Mutations in a minibinder against a fruit fly C-type lectin domain protein

The target is a C-type lectin domain-containing protein from the melanogaster group of flies. Its site combines a short, largely hydrophobic strand with loops rich in acidic and other polar residues. The binder is a 63-residue minibinder with three helices. All structures and outcomes here come from computational prediction, and none is a laboratory measurement.

Target sequence: MLRYSVVIIHVLLISSCYGYGGNKGSHDEWRNTTVAIRSQIPSKKNEFPPPKFELIGERYFYIERSVEQNWTTAATTCRQMGGYLASIRSEEELRAISMKVNDYTCYYLGMNDHEVRGNFVSLASGRPAALMWTQNEPDYIPGGESCVAIYNDSEKGMMMVPCSNESNFICQADVET

Starting binder sequence: MSEIEKEFLKVFEEAKKSKNPEIQKLVAEQEERLKILEKKGSPNKIGESMFFFTKFVKRVLRR

In the starting model, binder helix 3 lies across the target strand M159 to P162 and the neighboring loops, while helices 1 and 2 meet the target's N-terminal segment. Each candidate is made from the parent sequence, meaning the best design up to that point, and is compared with it.

1. The first candidate changes R to S at position 59 in helix 3. The arginine hydrogen-bonds to target T134, rests against Q135 and forms salt bridges with D153 and E155. Predicted binding is about the same, and the parent sequence stays. The serine hydrogen-bonds to target N136, and new contacts from binder N44, K45 and E48 may offset the lost charge pairs.

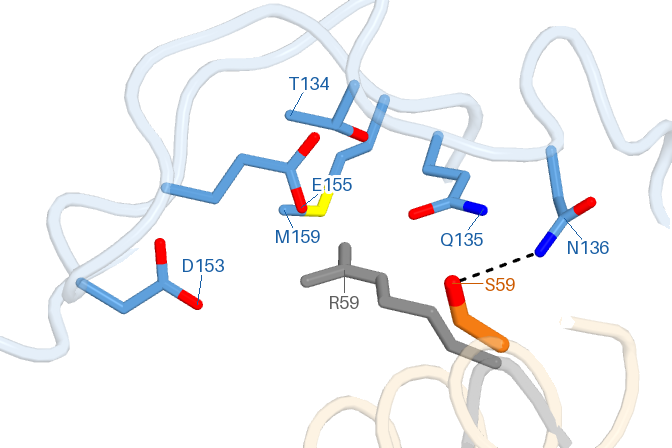
R to S at position 59 near target T134, Q135, N136, D153 and E155, with the old side chain in gray, the new one in orange and target residues in blue. The close-ups each come from a single predicted structure, whose polar contacts are dashed; the text follows the consensus of the predictions, so the two can differ.

2. K to L at position 55 replaces a helix 3 lysine that pairs with target E137, lies against M159 and hydrogen-bonds to the M160 backbone. The candidate underperforms in silico and is dropped. It cannot be placed on the target with confidence, plausibly because leucine supplies neither the charge nor the hydrogen bond.

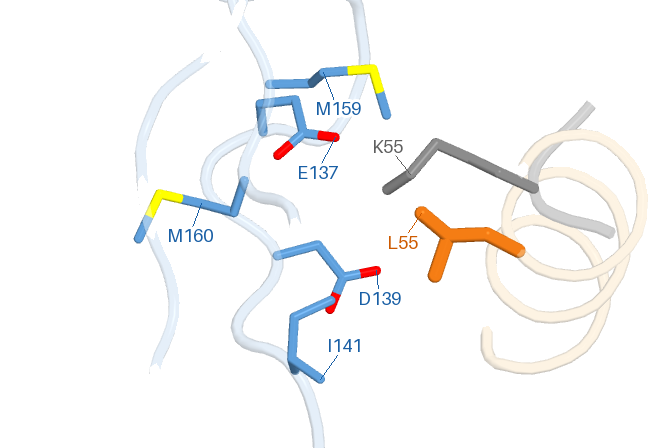
K to L at position 55, with target E137, D139, M159 and M160.

3. This candidate combines K to Y at position 35, G to E at position 47 and F to M at position 56. Binder K35 contacts target V7, G47 grazes Y18, and F56 sits against Y151 and D153. The result is a predicted loss, so the parent sequence is kept. Y35 meets target R3, while E47 and M56 find no lasting partner. Weaker packing at position 56 may contribute, but the mutations cannot be separated.

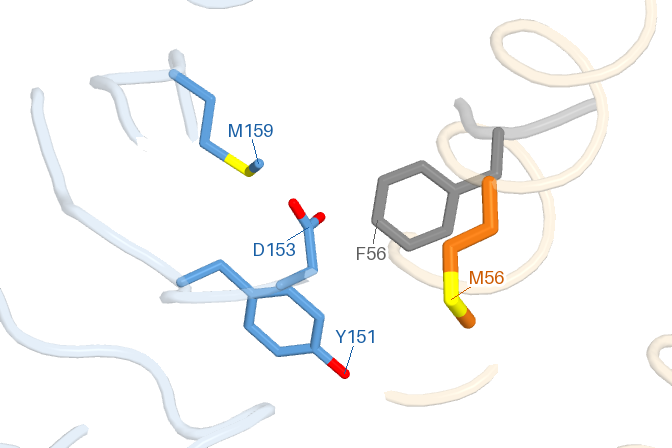
F to M at position 56, with target Y151, D153 and M159.

4. The mutations are L to F at position 34, N to Y at position 44 and K to Y at position 55. Binder L34 touches target V11, N44 hydrogen-bonds to E166, and K55 engages E137, M159 and M160. Predicted binding is far weaker, and the set is discarded. No reliable arrangement of the complex emerges. Removing the lysine's charge is again a suspect, although any of the bulky rings could fit poorly.

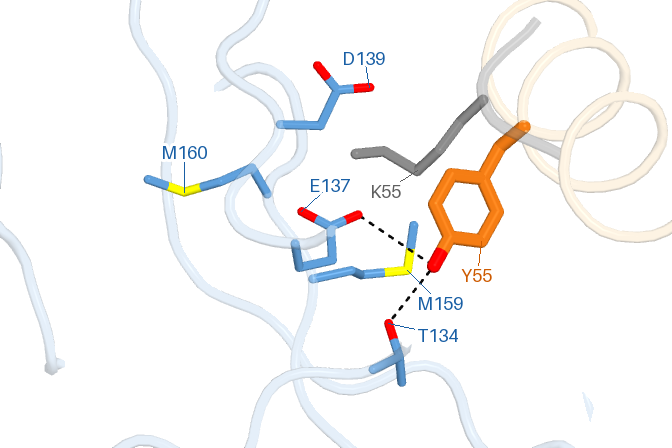
K to Y at position 55, with target E137, D139, M159 and M160.

5. L to F at position 9 accompanies E to K at position 48 and F to W at position 51. Binder L9 contacts target Y4 and L12, E48 contacts Y18, and F51 lies on I141, V161 and P162. Together they are predicted to destabilize the complex greatly, and none is retained. The binder's placement becomes uncertain. Tryptophan may be too large for its patch, but the other mutations could equally be responsible.

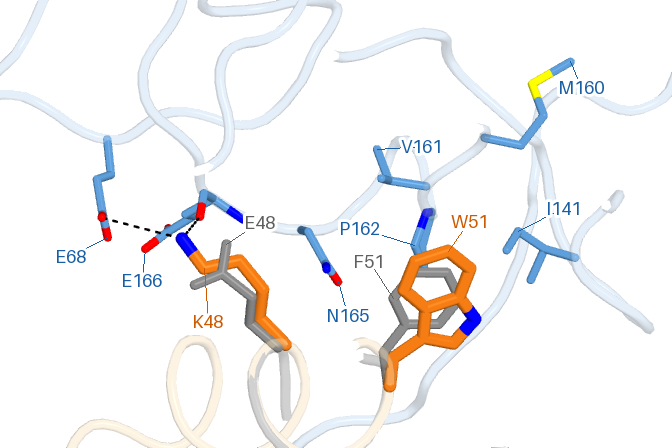
F to W at position 51 and E to K at position 48, with target I141, V161, P162, N165 and E166.

6. F to N at position 52 replaces a ring nestled among target C106, Y151, M159 and V161. A large predicted loss follows, leaving the parent sequence in place. The model offers no dependable binding geometry. Because this mutation stands alone, it implicates binder F52 directly: a small polar amide probably cannot cover this hydrophobic surface.

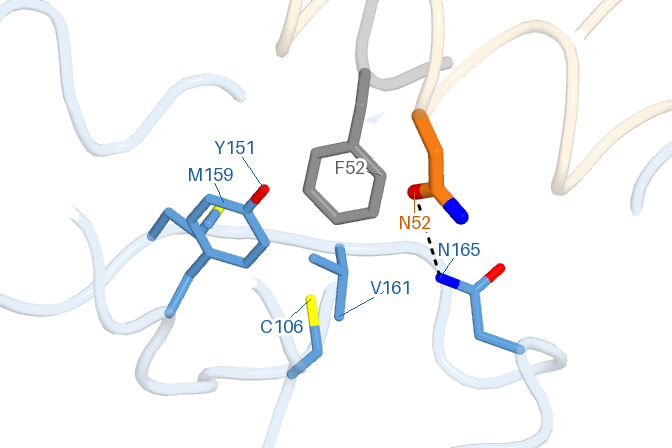
F to N at position 52, with target C106, Y151, M159 and V161.

7. E to V at position 3 alters a helix 1 residue with no persistent target contact. The candidate performs much like the parent sequence in silico and is not adopted. The valine reaches target P142, but this peripheral contact apparently adds little.

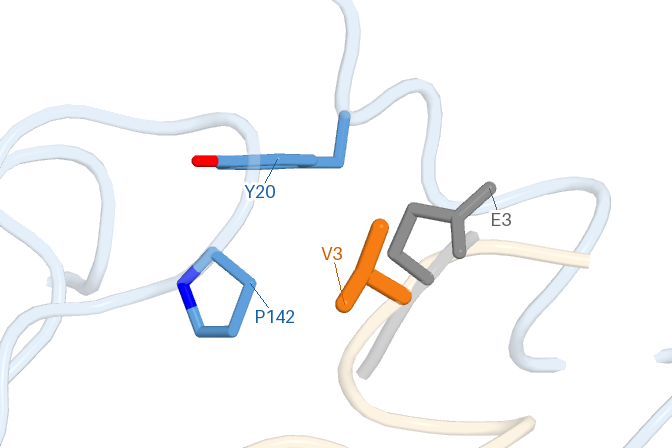
E to V at position 3, with target Y20 and P142.

8. S to K at position 2 changes a residue just before helix 1 that hydrogen-bonds to the backbone of target Y18. Predicted binding is essentially unchanged, so the serine remains. The lysine lies against target G19 instead, and the exchange suggests that the original hydrogen bond is dispensable.

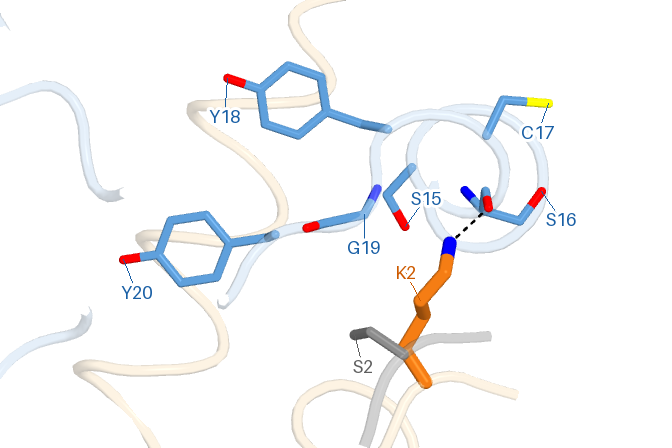
S to K at position 2, beside target S15 through Y20.

9. M to Q at position 1 replaces the binder's first residue, which leans on target L12. There is no clear predicted gain or loss, and the parent sequence carries on. Glutamine only brushes L12, so this terminal packing seems to matter little.

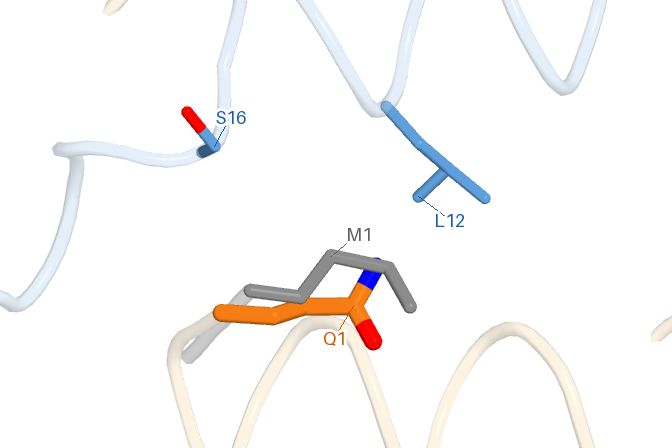
M to Q at position 1, with target L12 and S16.

10. E to N at position 48 changes a helix 3 glutamate that rests on target Y18. The candidate outperforms the parent sequence in silico and replaces it. The asparagine hydrogen-bonds to target Y20, N165, S167 and the E166 backbone, and binder N44 gains a hydrogen bond to target E68. A short neutral amide likely suits this polar loop because it both donates and accepts hydrogen bonds without bringing negative charge near E166.

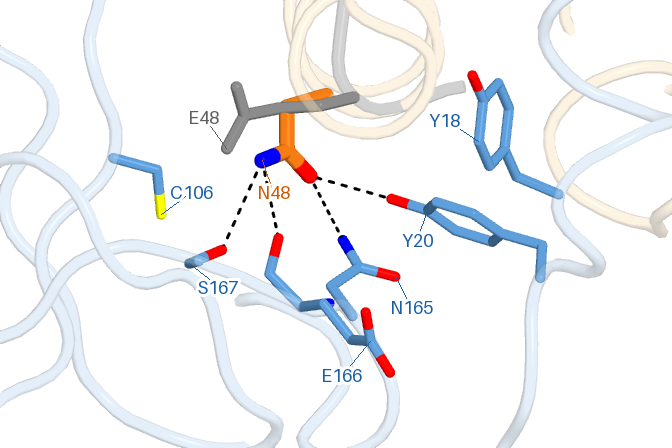
E to N at position 48, with target Y18, Y20, N165, E166 and S167.

11. A to K at position 28 and R to Q at position 33 both fall in helix 2. Binder A28 has no regular partner on the target, and R33 only skims Y104. The pair is predicted to stabilize the complex, and both mutations enter the parent sequence. Q33 settles against target Y104, while K28 stays off the interface. The closer contact may explain the gain, though neither mutation is tested alone.

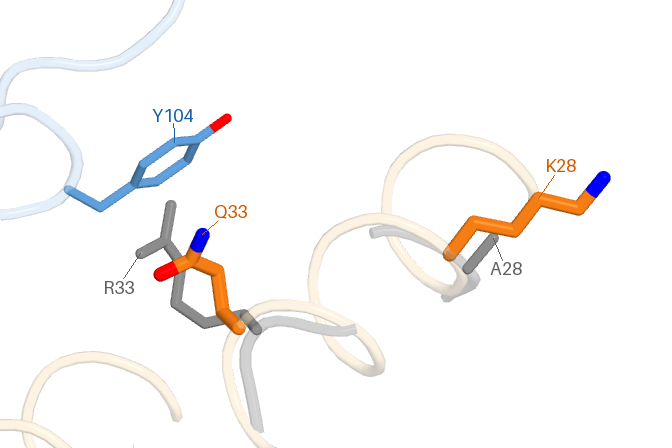
R to Q at position 33 and A to K at position 28, with target Y104.

12. K to L at position 40 is paired with F to K at position 56. Binder K40 makes no sustained target contact, and F56 now lies against Y151, D153 and M159. Predicted binding is weaker, and the pair is set aside. L40 remains without a partner, while K56 trades the ring's packing for a salt bridge with target D153. Helix 1 also loses contacts with target Y4, I8 and L12. Which mutation causes the loss is unresolved.

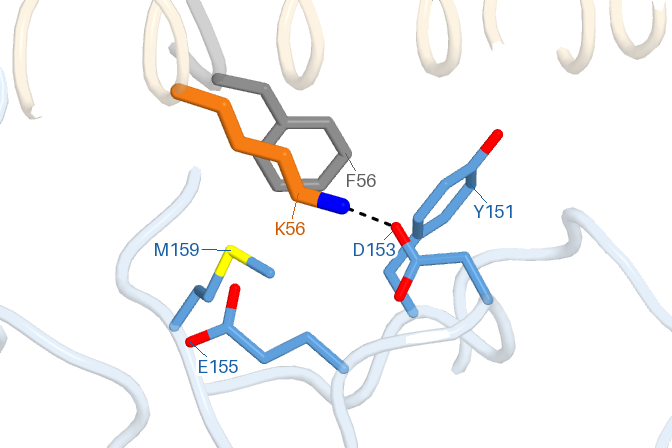
F to K at position 56, with target Y151, D153, E155 and M159.

13. E to M at position 5 replaces a helix 1 glutamate that touches target L12 and hydrogen-bonds to S15. The candidate underperforms by a wide margin in silico and goes no further. Methionine still touches both residues but lacks the hydrogen bond. Farther away, binder Q33 leaves target Y104 and binder N44 loses its bond to target E68. The local contacts do not explain so large a drop.

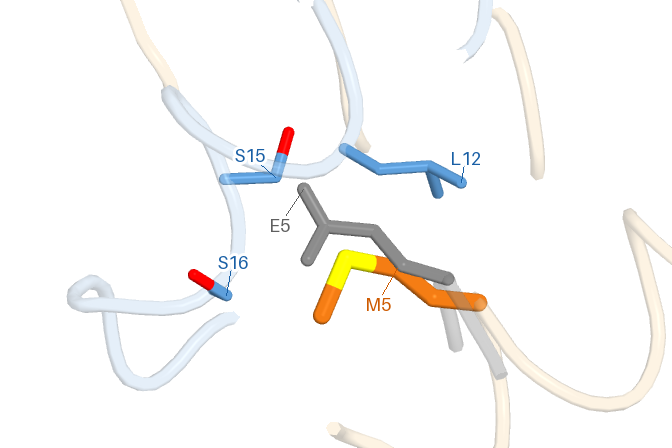
E to M at position 5, with target L12, S15 and S16.

14. Helix 3 receives G to I at position 47, S to L at position 49 and F to K at position 56. Binder G47 grazes target Y20, S49 grazes Y151, and F56 contacts Y151, D153 and M159. The outcome is a predicted gain, and all three mutations are carried forward. The binder repositions, with K56 pairing with target D153, K55 with D139, and N48 meeting C106, while helix 1 gives up contacts. I47 has no stable partner and L49 only brushes target Y104 and Y151, so they may act by favoring the helix over glycine and serine. K56 also pairs with D153 in candidate 12, so that salt bridge alone does not account for the gain.

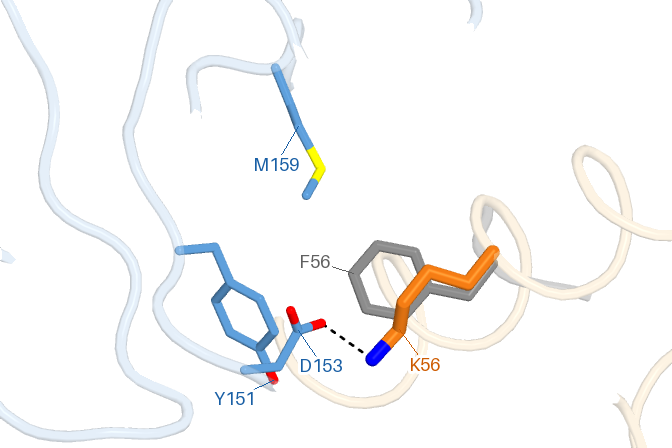
F to K at position 56, with target Y151, D153 and M159.

15. This candidate makes E to Q at position 29, N to P at position 44 and F to L at position 51. Binder E29 skims target Y104, N44 hydrogen-bonds to E68 and touches E166, and F51 covers I141, V161 and P162. The combination is predicted to destabilize the complex and is not kept. Q29 still only skims Y104. P44 touches target Y18, E68 and E166 without the hydrogen bond, and L51 retains only V161. Either the missing bond or the reduced hydrophobic coverage could be the cause.

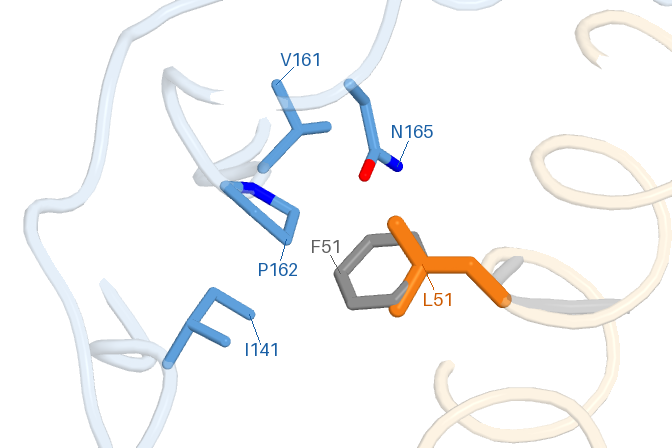
F to L at position 51, with the old binder superimposed on the new pose and target I141, V161, P162 and N165 shown.

16. F to M at position 51 comes with R to H at position 62. Binder F51 spans target I141, V161 and P162, and R62 now forms a salt bridge with D139. Predicted binding is much weaker, so the parent sequence stands. M51 keeps V161 and P162 but misses I141, and H62 merely brushes target N136. As with leucine, the loss of I141 suggests that phenylalanine fits this patch better, although the lost salt bridge may share the blame.

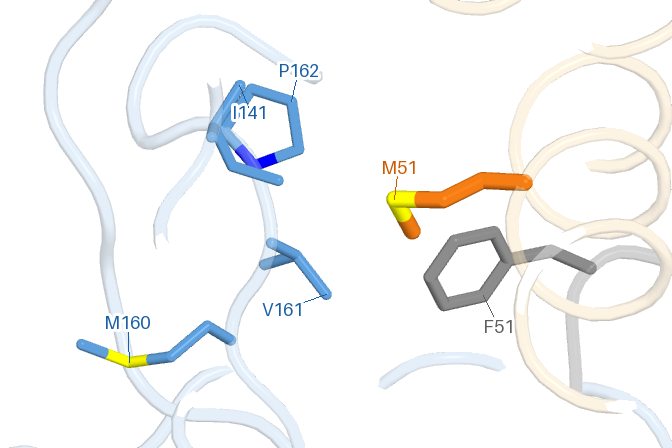
F to M at position 51, with target I141, M160, V161 and P162.

17. Q to V at position 30 changes a helix 2 residue that has no consistent contact with the target. In silico, this candidate outperforms the parent sequence and takes its place. The valine also stays off the target. Binder K56 gains a salt bridge with target E155 and contact with M159, while K55 loses its salt bridge with D139. The effect is presumably indirect, perhaps through packing within the binder.

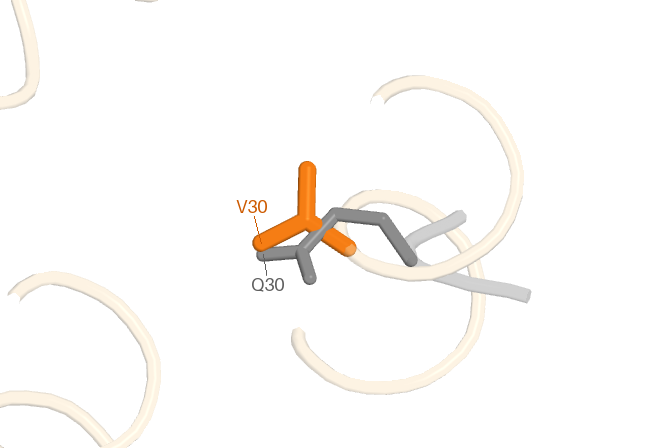
Q to V at position 30, with no target residue near enough to be drawn.

18. Q to E at position 33 is combined with K to R at position 55. Binder Q33 rests on target Y104, and K55 pairs with E137 and hydrogen-bonds to the backbones of D139 and M160. A predicted loss results, and neither mutation is adopted. The binder shifts: E33 keeps Y104, R55 engages only target D139, and R59 moves from target Q135 toward E137 and D139. Positive charge alone may be insufficient at position 55, with lysine's shape better suited to reaching M160, but E33 could also contribute.

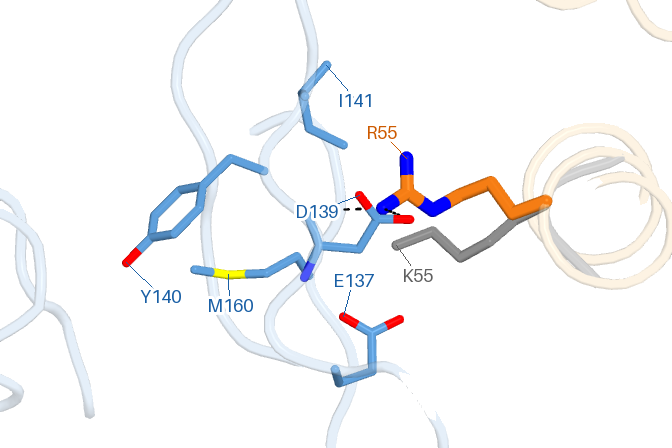
K to R at position 55, with the old binder superimposed on the new pose and target E137, D139, I141 and M160 shown.

The best design overall is candidate 17, which carries K28, V30, Q33, I47, N48, L49 and K56. Its predicted binding is far stronger than that of the starting binder, and its interface is modelled with confidence.

Final binder sequence: MSEIEKEFLKVFEEAKKSKNPEIQKLVKEVEEQLKILEKKGSPNKIINLMFFFTKKVKRVLRR

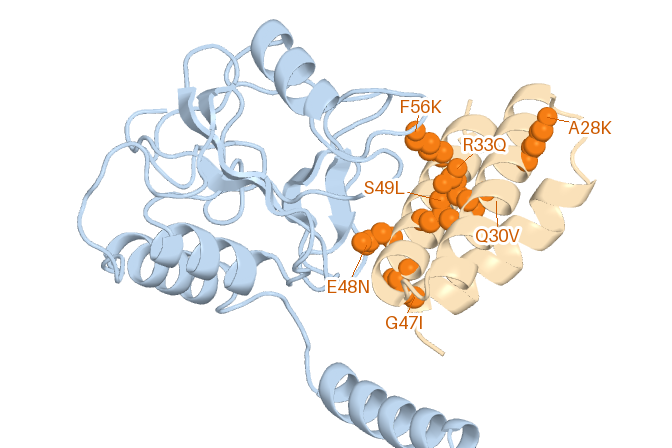
The whole final complex, with the target in pale blue, the binder in pale orange and the side chains that differ from the start as orange spheres.

The predictions favor an interface carried by helix 3, with Q33 from helix 2 resting on target Y104. The early contacts with the target's N-terminal segment are absent from the final interface. At the center, the models favor phenylalanine at binder position 52, against target C106, Y151, M159 and V161, and at position 51, against I141, V161 and P162. The evidence is most direct for position 52, since position 51 is only changed alongside other mutations.

On one side of this core, the favored residues are neutral amides: binder N48 hydrogen-bonds to target N165 and the E166 backbone, and N44 to E68, which also pairs with binder K45. On the other side, the acidic loops are matched by lysines, with binder K55 reaching target E137 and the D139 and M160 backbones, and K56 reaching D153 and E155 in the context of I47 and L49. Binder R59 adds contacts with target Q135, N136 and E155, although serine is tolerated there in the starting design.

The predictions argue against a small polar residue at binder position 52, glutamate at position 48 and methionine at position 5. Every candidate that replaces F51 or K55 is also predicted to bind more weakly, even when the replacement keeps the hydrophobic character or the charge.